# Designing a nanobody against an Aquisalinus DUF1499 protein

The target is a DUF1499 domain-containing protein from Aquisalinus, and the sequence used may be just one domain of it. The binding site covers its last helix, the C-terminal tail that follows, and neighbouring stretches of the chain.

Target sequence: MIDFLTFTRPSRPNNYLACTEEHCPKAGCDLPAPVFDVPLAQLVEAWEALIAEQPRLEETARSSDGWQREYVQRTRFLHLPDTITVRFVAGEEGGLPATRVLLHSQARYGYYDFGVNKQRVLGWLADLERRLPLK

Starting nanobody: QVQLVESGGGLVQAEGSLRLSCLVSGDIPSGATLGWYRQAPGKQREFVARIHDNYPPRYADSVRGRFTISKDNSKKTLYLQMGSLQPEDTAVYYCRLRRLLGYWGQGTQVTVSS

Predicted structure:
Amino acid sequence: MIDFLTFTRPSRPNNYLACTEEHCPKAGCDLPAPVFDVPLAQLVEAWEALIAEQPRLEETARSSDGWQREYVQRTRFLHLPDTITVRFVAGEEGGLPATRVLLHSQARYGYYDFGVNKQRVLGWLADLERRLPLK
Amino acid sequence: QVQLVESGGGLVQAEGSLRLSCLVSGDIPSGATLGWYRQAPGKQREFVARIHDNYPPRYADSVRGRFTISKDNSKKTLYLQMGSLQPEDTAVYYCRLRRLLGYWGQGTQVTVSS
């Protein structure tokens, strides 16, 4: 699995990353990682419900603490594998929950992804915000 | 692009009440987080309340029990009912709509005299 603190991204237009400068200091960010106004367990529960609705998706790895997970989703017609990595980050602001999602999606093969990874990240985060209040 | 317009601010005596409104220029998106924030002179903007379809409202400790957040999707309006107002509630009040992108209103002044 990706180590968000140390990984770098190739310059190829075949991936998309929602993160922060603190959590992804070497990779940069395409989108600020969203912050949710719920405890970590509720964030993970909503994520699992979202994941269960996704077609052609398989979980391929999980960290020992369970807060980082890796998936492979295959495209509809060509069955090309994309690797998705999520990290759930606990936090608080003023004594209230401030939990964050780090999300990376990258084509396994090829130079171009035709916007697929960007569309997935934006679409899945939009679905999460429909399920959970943002901070 | 979404626009937010606050109204209902004004001068009120301590222990008084006000109701703020925030008109959204389009339909309120399903699953949006809407909220109220305030900024007193010389202070940072602070959280007041937020509402989301799937969760109970949340309030800052300083206003809990005195303020009520609500919305009416058919009127495209977010509300803040403020009761038992005190001079320390004096601030410019802003509404906010959150999806992946966030939008702010221009603010409405609330002044509570002693």
């Amino acid at each position: 699995m990706i180590d968000f603190l140390t990984f770098t991204r190739p310059s190829r237009p075949n991936n998309y990353l929602a993160c922060t400068e603190e959590h992804c200091p070497k990779a940069g960010c395409d989108l600020p990682a969203p912050v949710f106004d719920v405890p970590l367990a509720q964030l993970v529960e909503a994520w699992e419900a979202l994941i269960a609705e996704q077609p052609r998706l398989e979980e391929t790895a999980r960290s020992s603490d369970g807060w980082q997970r890796e998936y492979v989703q295959r495209t509809r017609f060509l069955h090309l594998p994309d690797t998705i990595t999520v990290r759930f980050v606990a936090g608080e602001e003023g004594g209230l929950p401030a939990t964050r999602v780090l999300l990376h999606s990258q084509a396994r093969y090829g130079y171009y992804d035709f916007g697929v990874n960007k569309q997935r990240v934006l679409g899945w985060l939009a679905d999460l915000e429909r399920r959970l209040p943002l901070k | 692009q979404v626009q937010l317009v606050e109204s209902g601010g004004g001068l009120v005596q301590a222990e008084g009440s006000l109701r703020l409104s925030c008109l959204v220029s389009g339909d309120i998106p399903s699953g949006a987080t809407l909220g109220w924030y305030r900024q007193a002179p010389g202070k940072q903007r602070e959280f007041v309340a937020r509402i989301h379809d799937n969760y109970p409202p949340r309030y800052a400790d300083s206003v809990r029990g005195r303020f009520t957040i609500s919305k009416d999707n058919s009127k495209k309006t977010l509300y803040l009912q403020m009761g038992s107002l005190q001079p320390e509630d004096t601030a410019v009040y802003y509404c906010r709509l959150r999806r992946l992108l966030g939008y702010w209103g221009q603010g409405t002044q609330v002044t509570v005299s002693s």

All structures and binding outcomes here come from computer prediction, not from measurement. Residues are numbered sequentially along each chain, without an antibody numbering scheme.

At the start, the nanobody's CDR1 and CDR2 loops lie against the target's tail, CDR2 also reaches target D37, and CDR3 meets both helix and tail. Each mutant carries one swap in the nanobody and is compared with the reference, the best design so far.

## 1. L100R

Does the L100R mutant gain or lose predicted affinity for the target? Neither; affinity is conserved. In CDR3, L100 packs against target L31 and E129, and its backbone hydrogen-bonds to E129. Arginine gives up these contacts and bonds to the backbone of target L122. Elsewhere, the nanobody's F47 and R96 pick up contacts, N54 changes partner, and H52 and Y55 each lose a hydrogen bond. The gains and losses seem to cancel, and the starting design remains the reference.

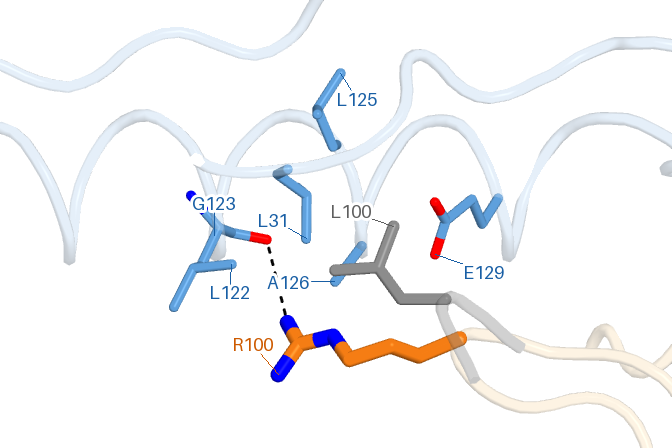
L100R beside target L31, L122 and E129, with the old side chain gray, the new one orange and target residues blue. In every panel, a dashed line is a polar contact in that particular model; the text goes by what most predictions agree on, which may be fewer bonds.

## 2. R50V

Would you expect R50V to help the nanobody engage the target? No, it should hinder engagement. R50, in CDR2, forms a salt bridge with target D37 and rests on target P133. The mutant has no reliable pose to inspect, but valine is short and uncharged, so losing the bridge is a likely cause. R50 stays.

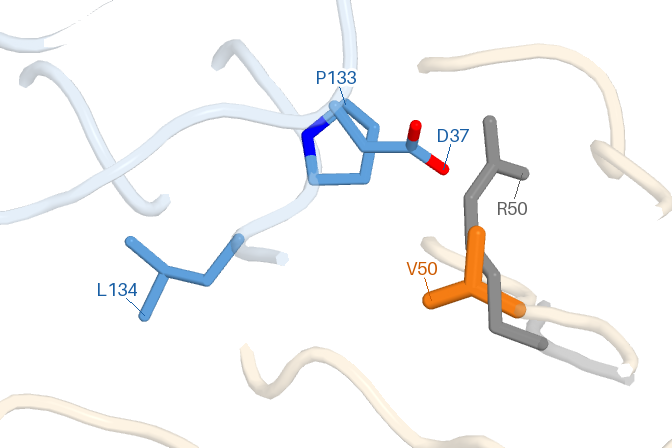
R50V with target D37, P133 and L134.

## 3. S30K

Does S30K leave predicted binding intact? Yes, essentially untouched. This CDR1 position only grazes target R130, whether it holds serine or lysine, and probably lies too far out to matter. The nanobody's F47 gains packing on target L96 without evident benefit, and the swap is not kept.

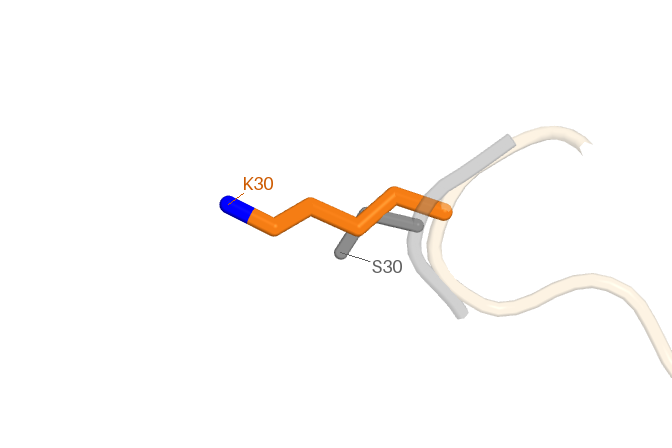
S30K, with no target residue near enough to be drawn.

## 4. T33I

Does T33I damage predicted binding? It does, severely. T33, in CDR1, packs against target L134 and hydrogen-bonds to its backbone. Isoleucine branches like threonine but is larger and has no hydroxyl. The mutant cannot be placed with confidence, which suggests that this spot needs a small hydrogen-bonding side chain.

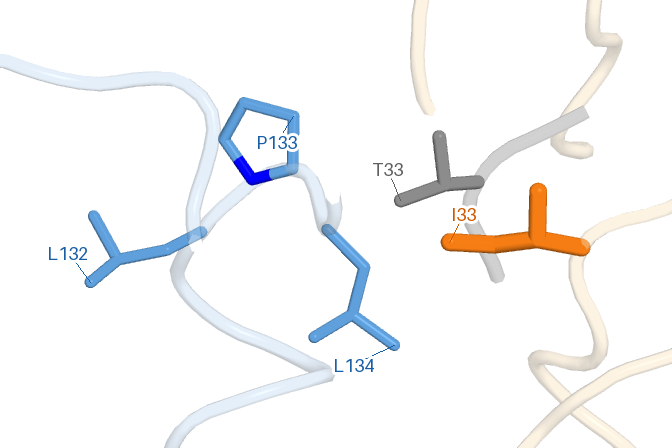
T33I next to target L132, P133 and L134.

## 5. R99E

Where does the R99E mutant stand in predicted binding? Behind the reference. R99, in CDR3, forms a salt bridge with target E129 while lying close to the like charge of target R130. Reversing the charge might suit R130, but it would set one acid against another at E129. That repulsion may explain the drop, although the mutant's pose is too uncertain to confirm it.

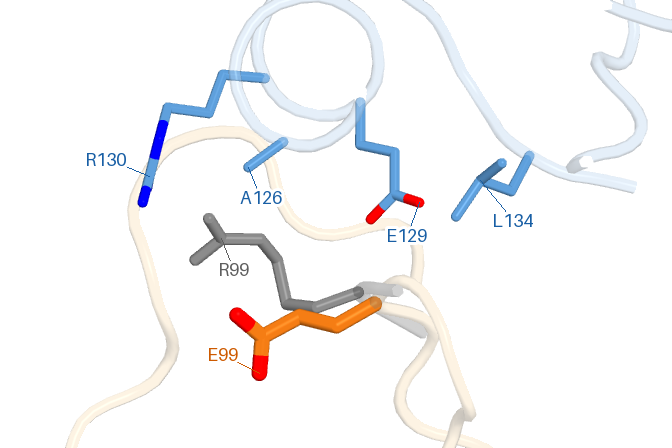
R99E with target A126, E129, R130 and L134.

## 6. T33D

Does the T33D mutant gain or lose predicted affinity? It loses affinity, and no dependable pose emerges. Aspartate is small and polar, but its carboxylate cannot donate a hydrogen bond as threonine's hydroxyl does. A charge is probably also unwelcome against the greasy side chain of target L134. The starting design is still the reference.

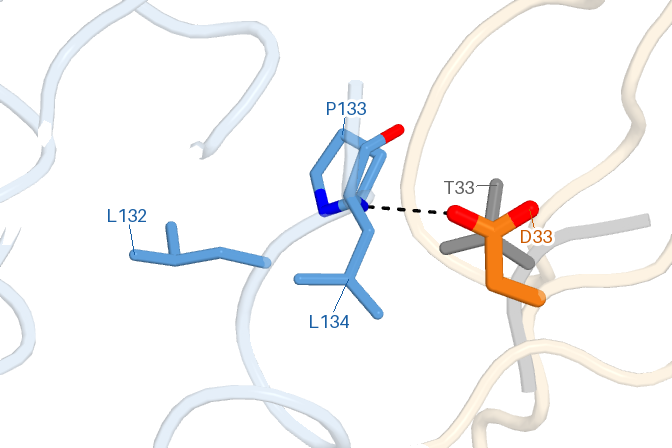
T33D alongside target L132, P133 and L134.

## 7. Y55W

Would you expect Y55W to help the nanobody engage the target? Yes, it should help. Y55, in CDR2, packs on target V38, L132 and P133 and hydrogen-bonds to target Q42. Tryptophan keeps that packing, now lies against Q42 instead of bonding to it, and hydrogen-bonds to the backbone of target R131. Its broader ring seems to cover this hydrophobic patch better while still offering a donor. This mutant becomes the reference.

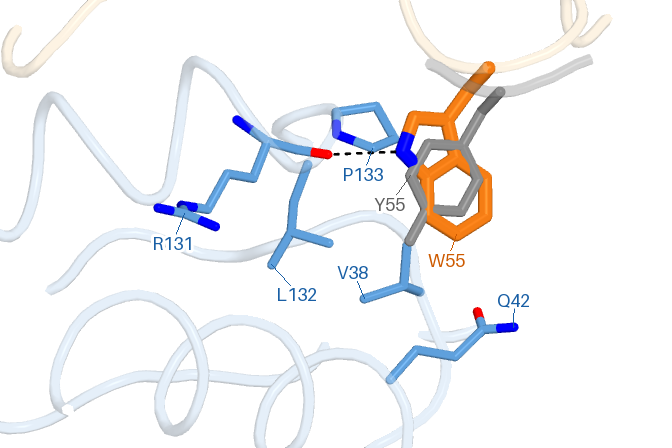
Y55W among target V38, Q42, R131, L132 and P133.

## 8. G31D

Does G31D leave predicted binding intact? No, it impairs binding badly. G31, in CDR1, only brushes target E129 and R130, and the mutant gives no trustworthy pose, so contacts explain little. The loop may need glycine's flexibility, or there may be no room for a side chain.

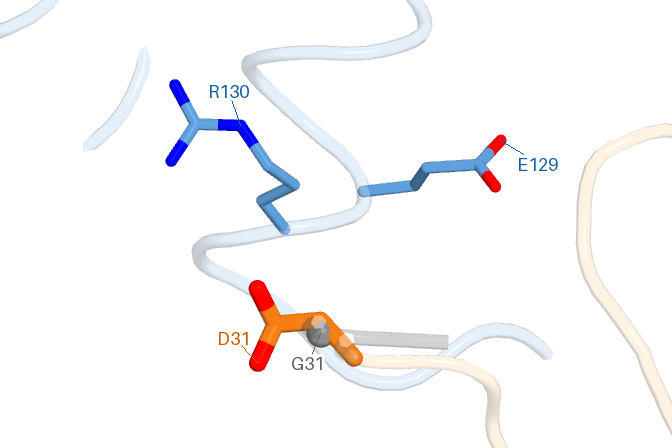
G31D near target E129 and R130.

## 9. T33I

Does T33I damage predicted binding in the design carrying W55? It does, again severely, leaving the pose unresolved. In this reference, T33 packs on target P133 as well as L134 and still bonds to the L134 backbone. Tryptophan at 55 apparently cannot make up for trading the hydroxyl for extra bulk.

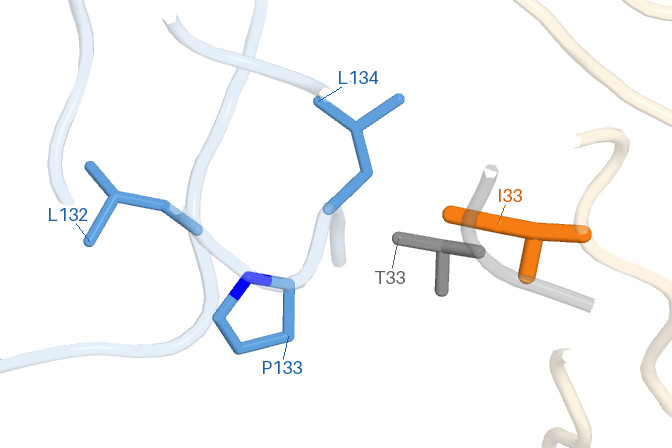
T33I in the W55 design, with target L132, P133 and L134.

## 10. N54L

Where does the N54L mutant stand in predicted binding? Ahead of the reference. N54, in CDR2, hydrogen-bonds to the backbone of target R130, whereas leucine makes only glancing contact with target R130 and R131. The contacts do not explain the gain, though an exposed hydrogen bond can be worth little when water competes for it. The new reference is Y55W/N54L.

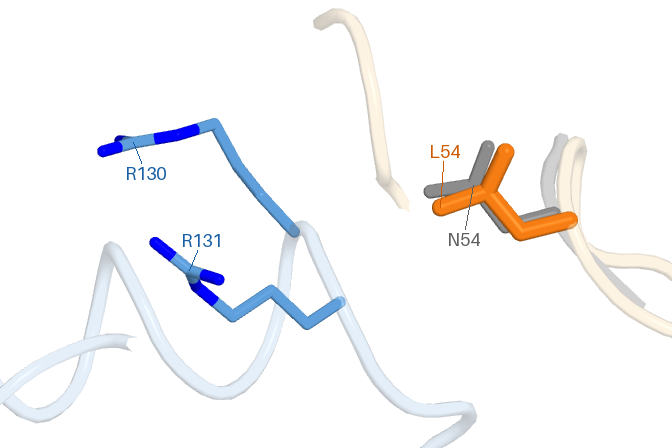
N54L beside target R130 and R131.

## 11. W55F

Does the W55F mutant gain or lose predicted affinity? It loses a great deal. Phenylalanine packs on the same target residues, V38, Q42, L132 and P133, but cannot hydrogen-bond to the R131 backbone. The nanobody's H52 also loses a bond that it makes to the target's R130 backbone in the reference. Tyrosine and tryptophan each make a hydrogen bond from this position, so an aromatic ring alone appears insufficient. W55 stays.

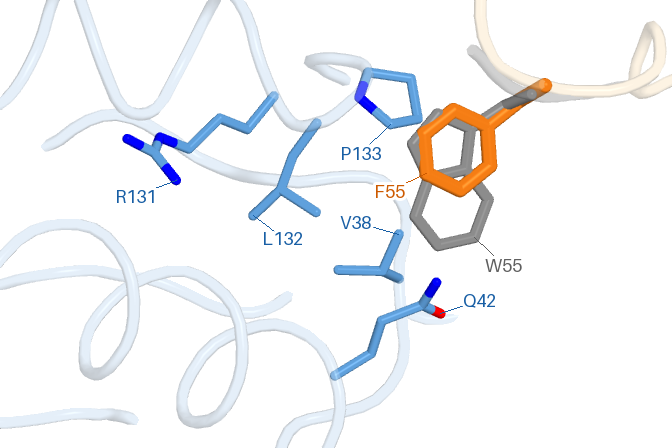
W55F with target V38, Q42, R131, L132 and P133.

## 12. G31Y

Would you expect G31Y to help the nanobody engage the target? No, it should hinder engagement greatly. Glycine's light contact with target E129 and R130 gives way to no convincing pose. Since an acid and a neutral ring both fare badly here, crowding or a disturbed loop is a likelier cause than charge alone.

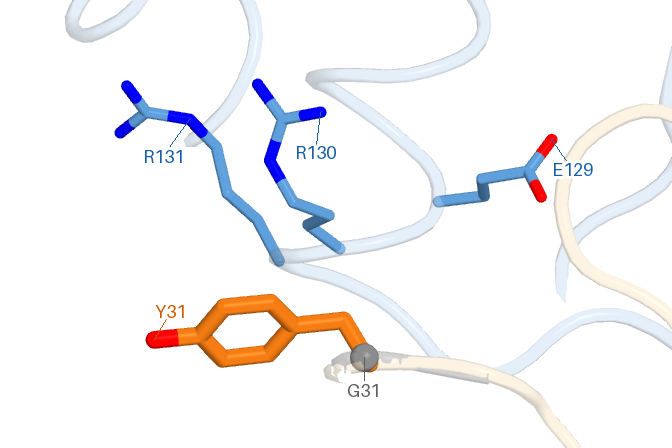
G31Y laid onto the earlier design's pose, near target E129, R130 and R131.

## 13. W55D

Does W55D leave predicted binding intact? No, it impairs binding sharply, and the nanobody's placement becomes uncertain. Aspartate offers neither the broad ring that covers target V38, L132 and P133 nor a donor for the R131 backbone. Putting a charge on this hydrophobic patch probably adds to the cost.

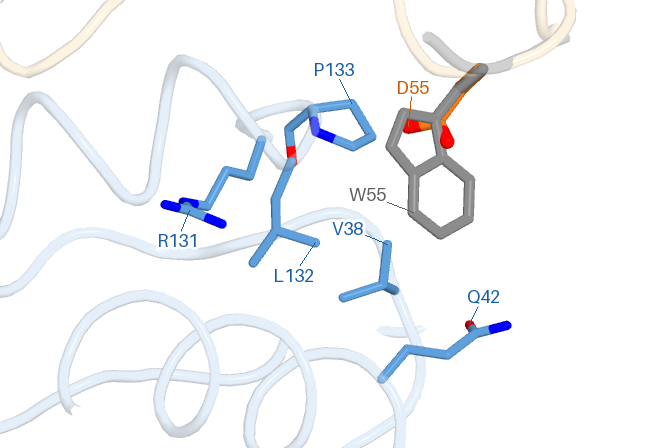
W55D laid onto the earlier design's pose, among target V38, Q42, R131, L132 and P133.

## 14. T33E

Does T33E damage predicted binding? It does, heavily, and no reliable pose is found. Glutamate would bring a longer, charged side chain to where threonine nestles against target P133 and L134. Like aspartate, it has no donor for the L134 backbone. The reference remains Y55W/N54L.

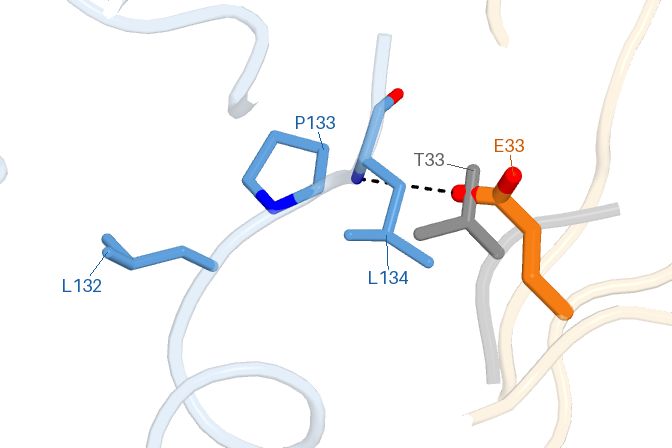
T33E against target L132, P133 and L134.

## 15. R99F

Where does the R99F mutant stand in predicted binding? Far ahead of the reference. The salt bridge to target E129 goes, but so does the like-charge encounter with target R130. Phenylalanine packs on A126, E129 and R130 of the helix, and the nanobody's L100 gains packing on A126 too. Its T33 loses contact with target P133, and its H52 loses the bond to the R130 backbone.

Charged side chains have hydrocarbon stems, and a neutral ring can plausibly lie across them without repelling either charge. The reference is now Y55W/N54L/R99F.

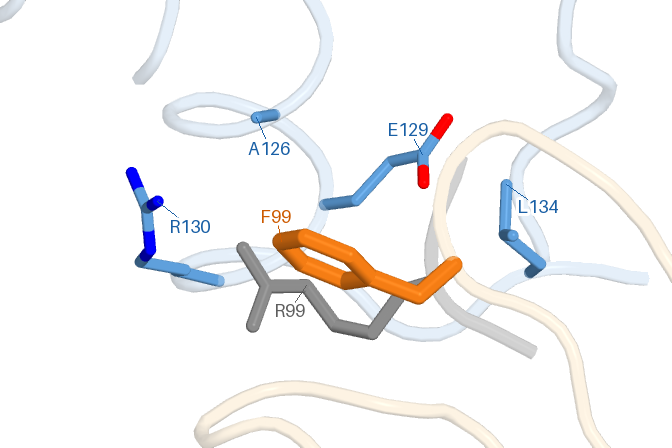
R99F with target A126, E129, R130 and L134.

## 16. L100F

Does the L100F mutant gain or lose predicted affinity? It loses affinity by a wide margin, with no credible pose. L100 now packs on target L122, L125 and A126, and its backbone bonds to target E129. Arginine was tolerated in the starting design, so length alone is an unlikely explanation. A rigid ring may fit poorly where a flexible chain can adjust, especially beside F99.

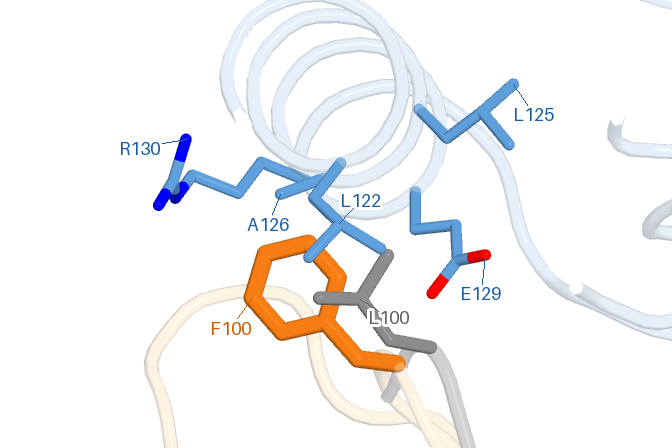
L100F laid onto the earlier design's pose, by target L122, L125, A126, E129 and R130.

## 17. F99D

Would you expect F99D to help the nanobody engage the target? No, it should hinder engagement strongly. The packing on target A126, E129 and R130 disappears, and the nanobody takes a different pose in which D99 merely skims target V35 and R100. As with glutamate here, repulsion from E129 is plausible, now compounded by losing the ring.

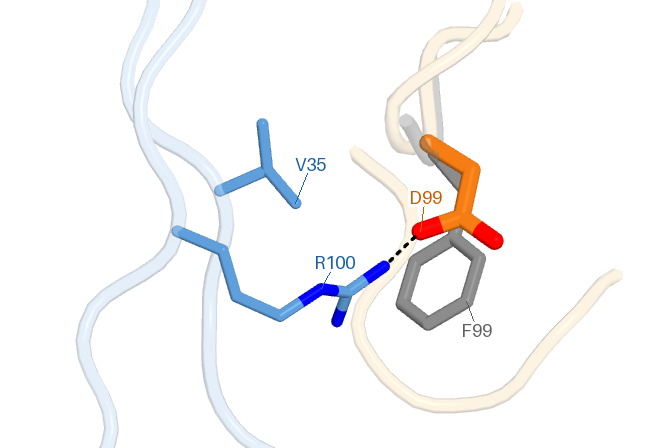
F99D near target V35 and R100, with the old binder laid onto the new pose.

## 18. T33K

Does T33K leave predicted binding intact? No, it impairs binding drastically, and the pose is in doubt. Lysine can donate hydrogen bonds, but its long, charged side chain is unlikely to reproduce threonine's close fit and backbone bond at target L134. T33 stays.

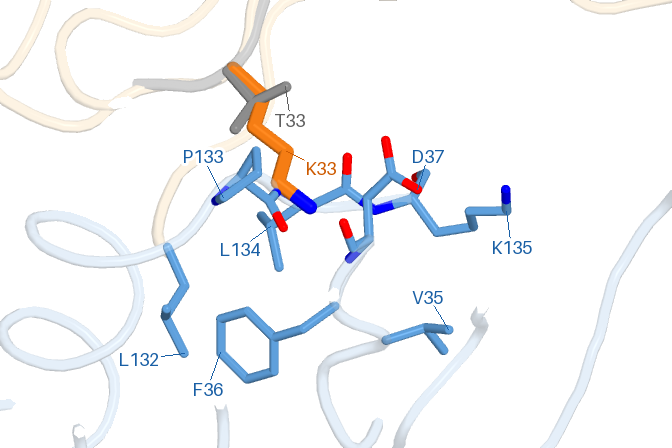
T33K laid onto the earlier design's pose, with target residues including D37, P133 and L134.

## What this target wants from a binder

The best design is Y55W/N54L/R99F. It is predicted to bind far better than the starting nanobody, with a confidently modelled interface.

Final nanobody: QVQLVESGGGLVQAEGSLRLSCLVSGDIPSGATLGWYRQAPGKQREFVARIHDLWPPRYADSVRGRFTISKDNSKKTLYLQMGSLQPEDTAVYYCRLRFLLGYWGQGTQVTVSS

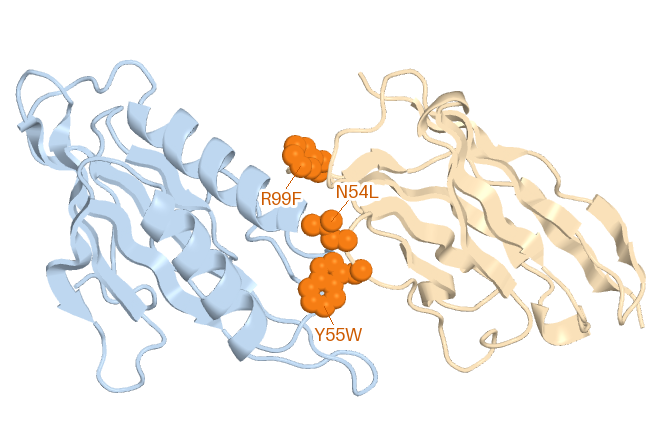
The whole final complex, with the target pale blue, the nanobody pale orange and the side chains that differ from the start as orange spheres.

Along the target's tail, the predictions favor close packing combined with hydrogen bonds to the backbone. That means a small threonine at nanobody position 33 against target L134, and tryptophan at 55 covering target V38, L132 and P133 while bonding to R131. The nanobody's H52 and R98 also bond to the target's backbone, though neither is varied here.

On the helix, the predictions favor nonpolar side chains: phenylalanine at 99 across target A126, E129 and R130, and leucine at 100 against target L122, L125 and A126. Positive charge has its place opposite target D37, which pairs with the nanobody's R50 and its untested R58. At the edge, leucine is preferred to asparagine at 54 for unclear reasons, and position 30 accepts serine or lysine.

The predictions argue against replacing the nanobody's G31 or T33, shortening R50 to valine, stripping the ring or the donor from 55, placing an acid at 99, or putting phenylalanine at 100.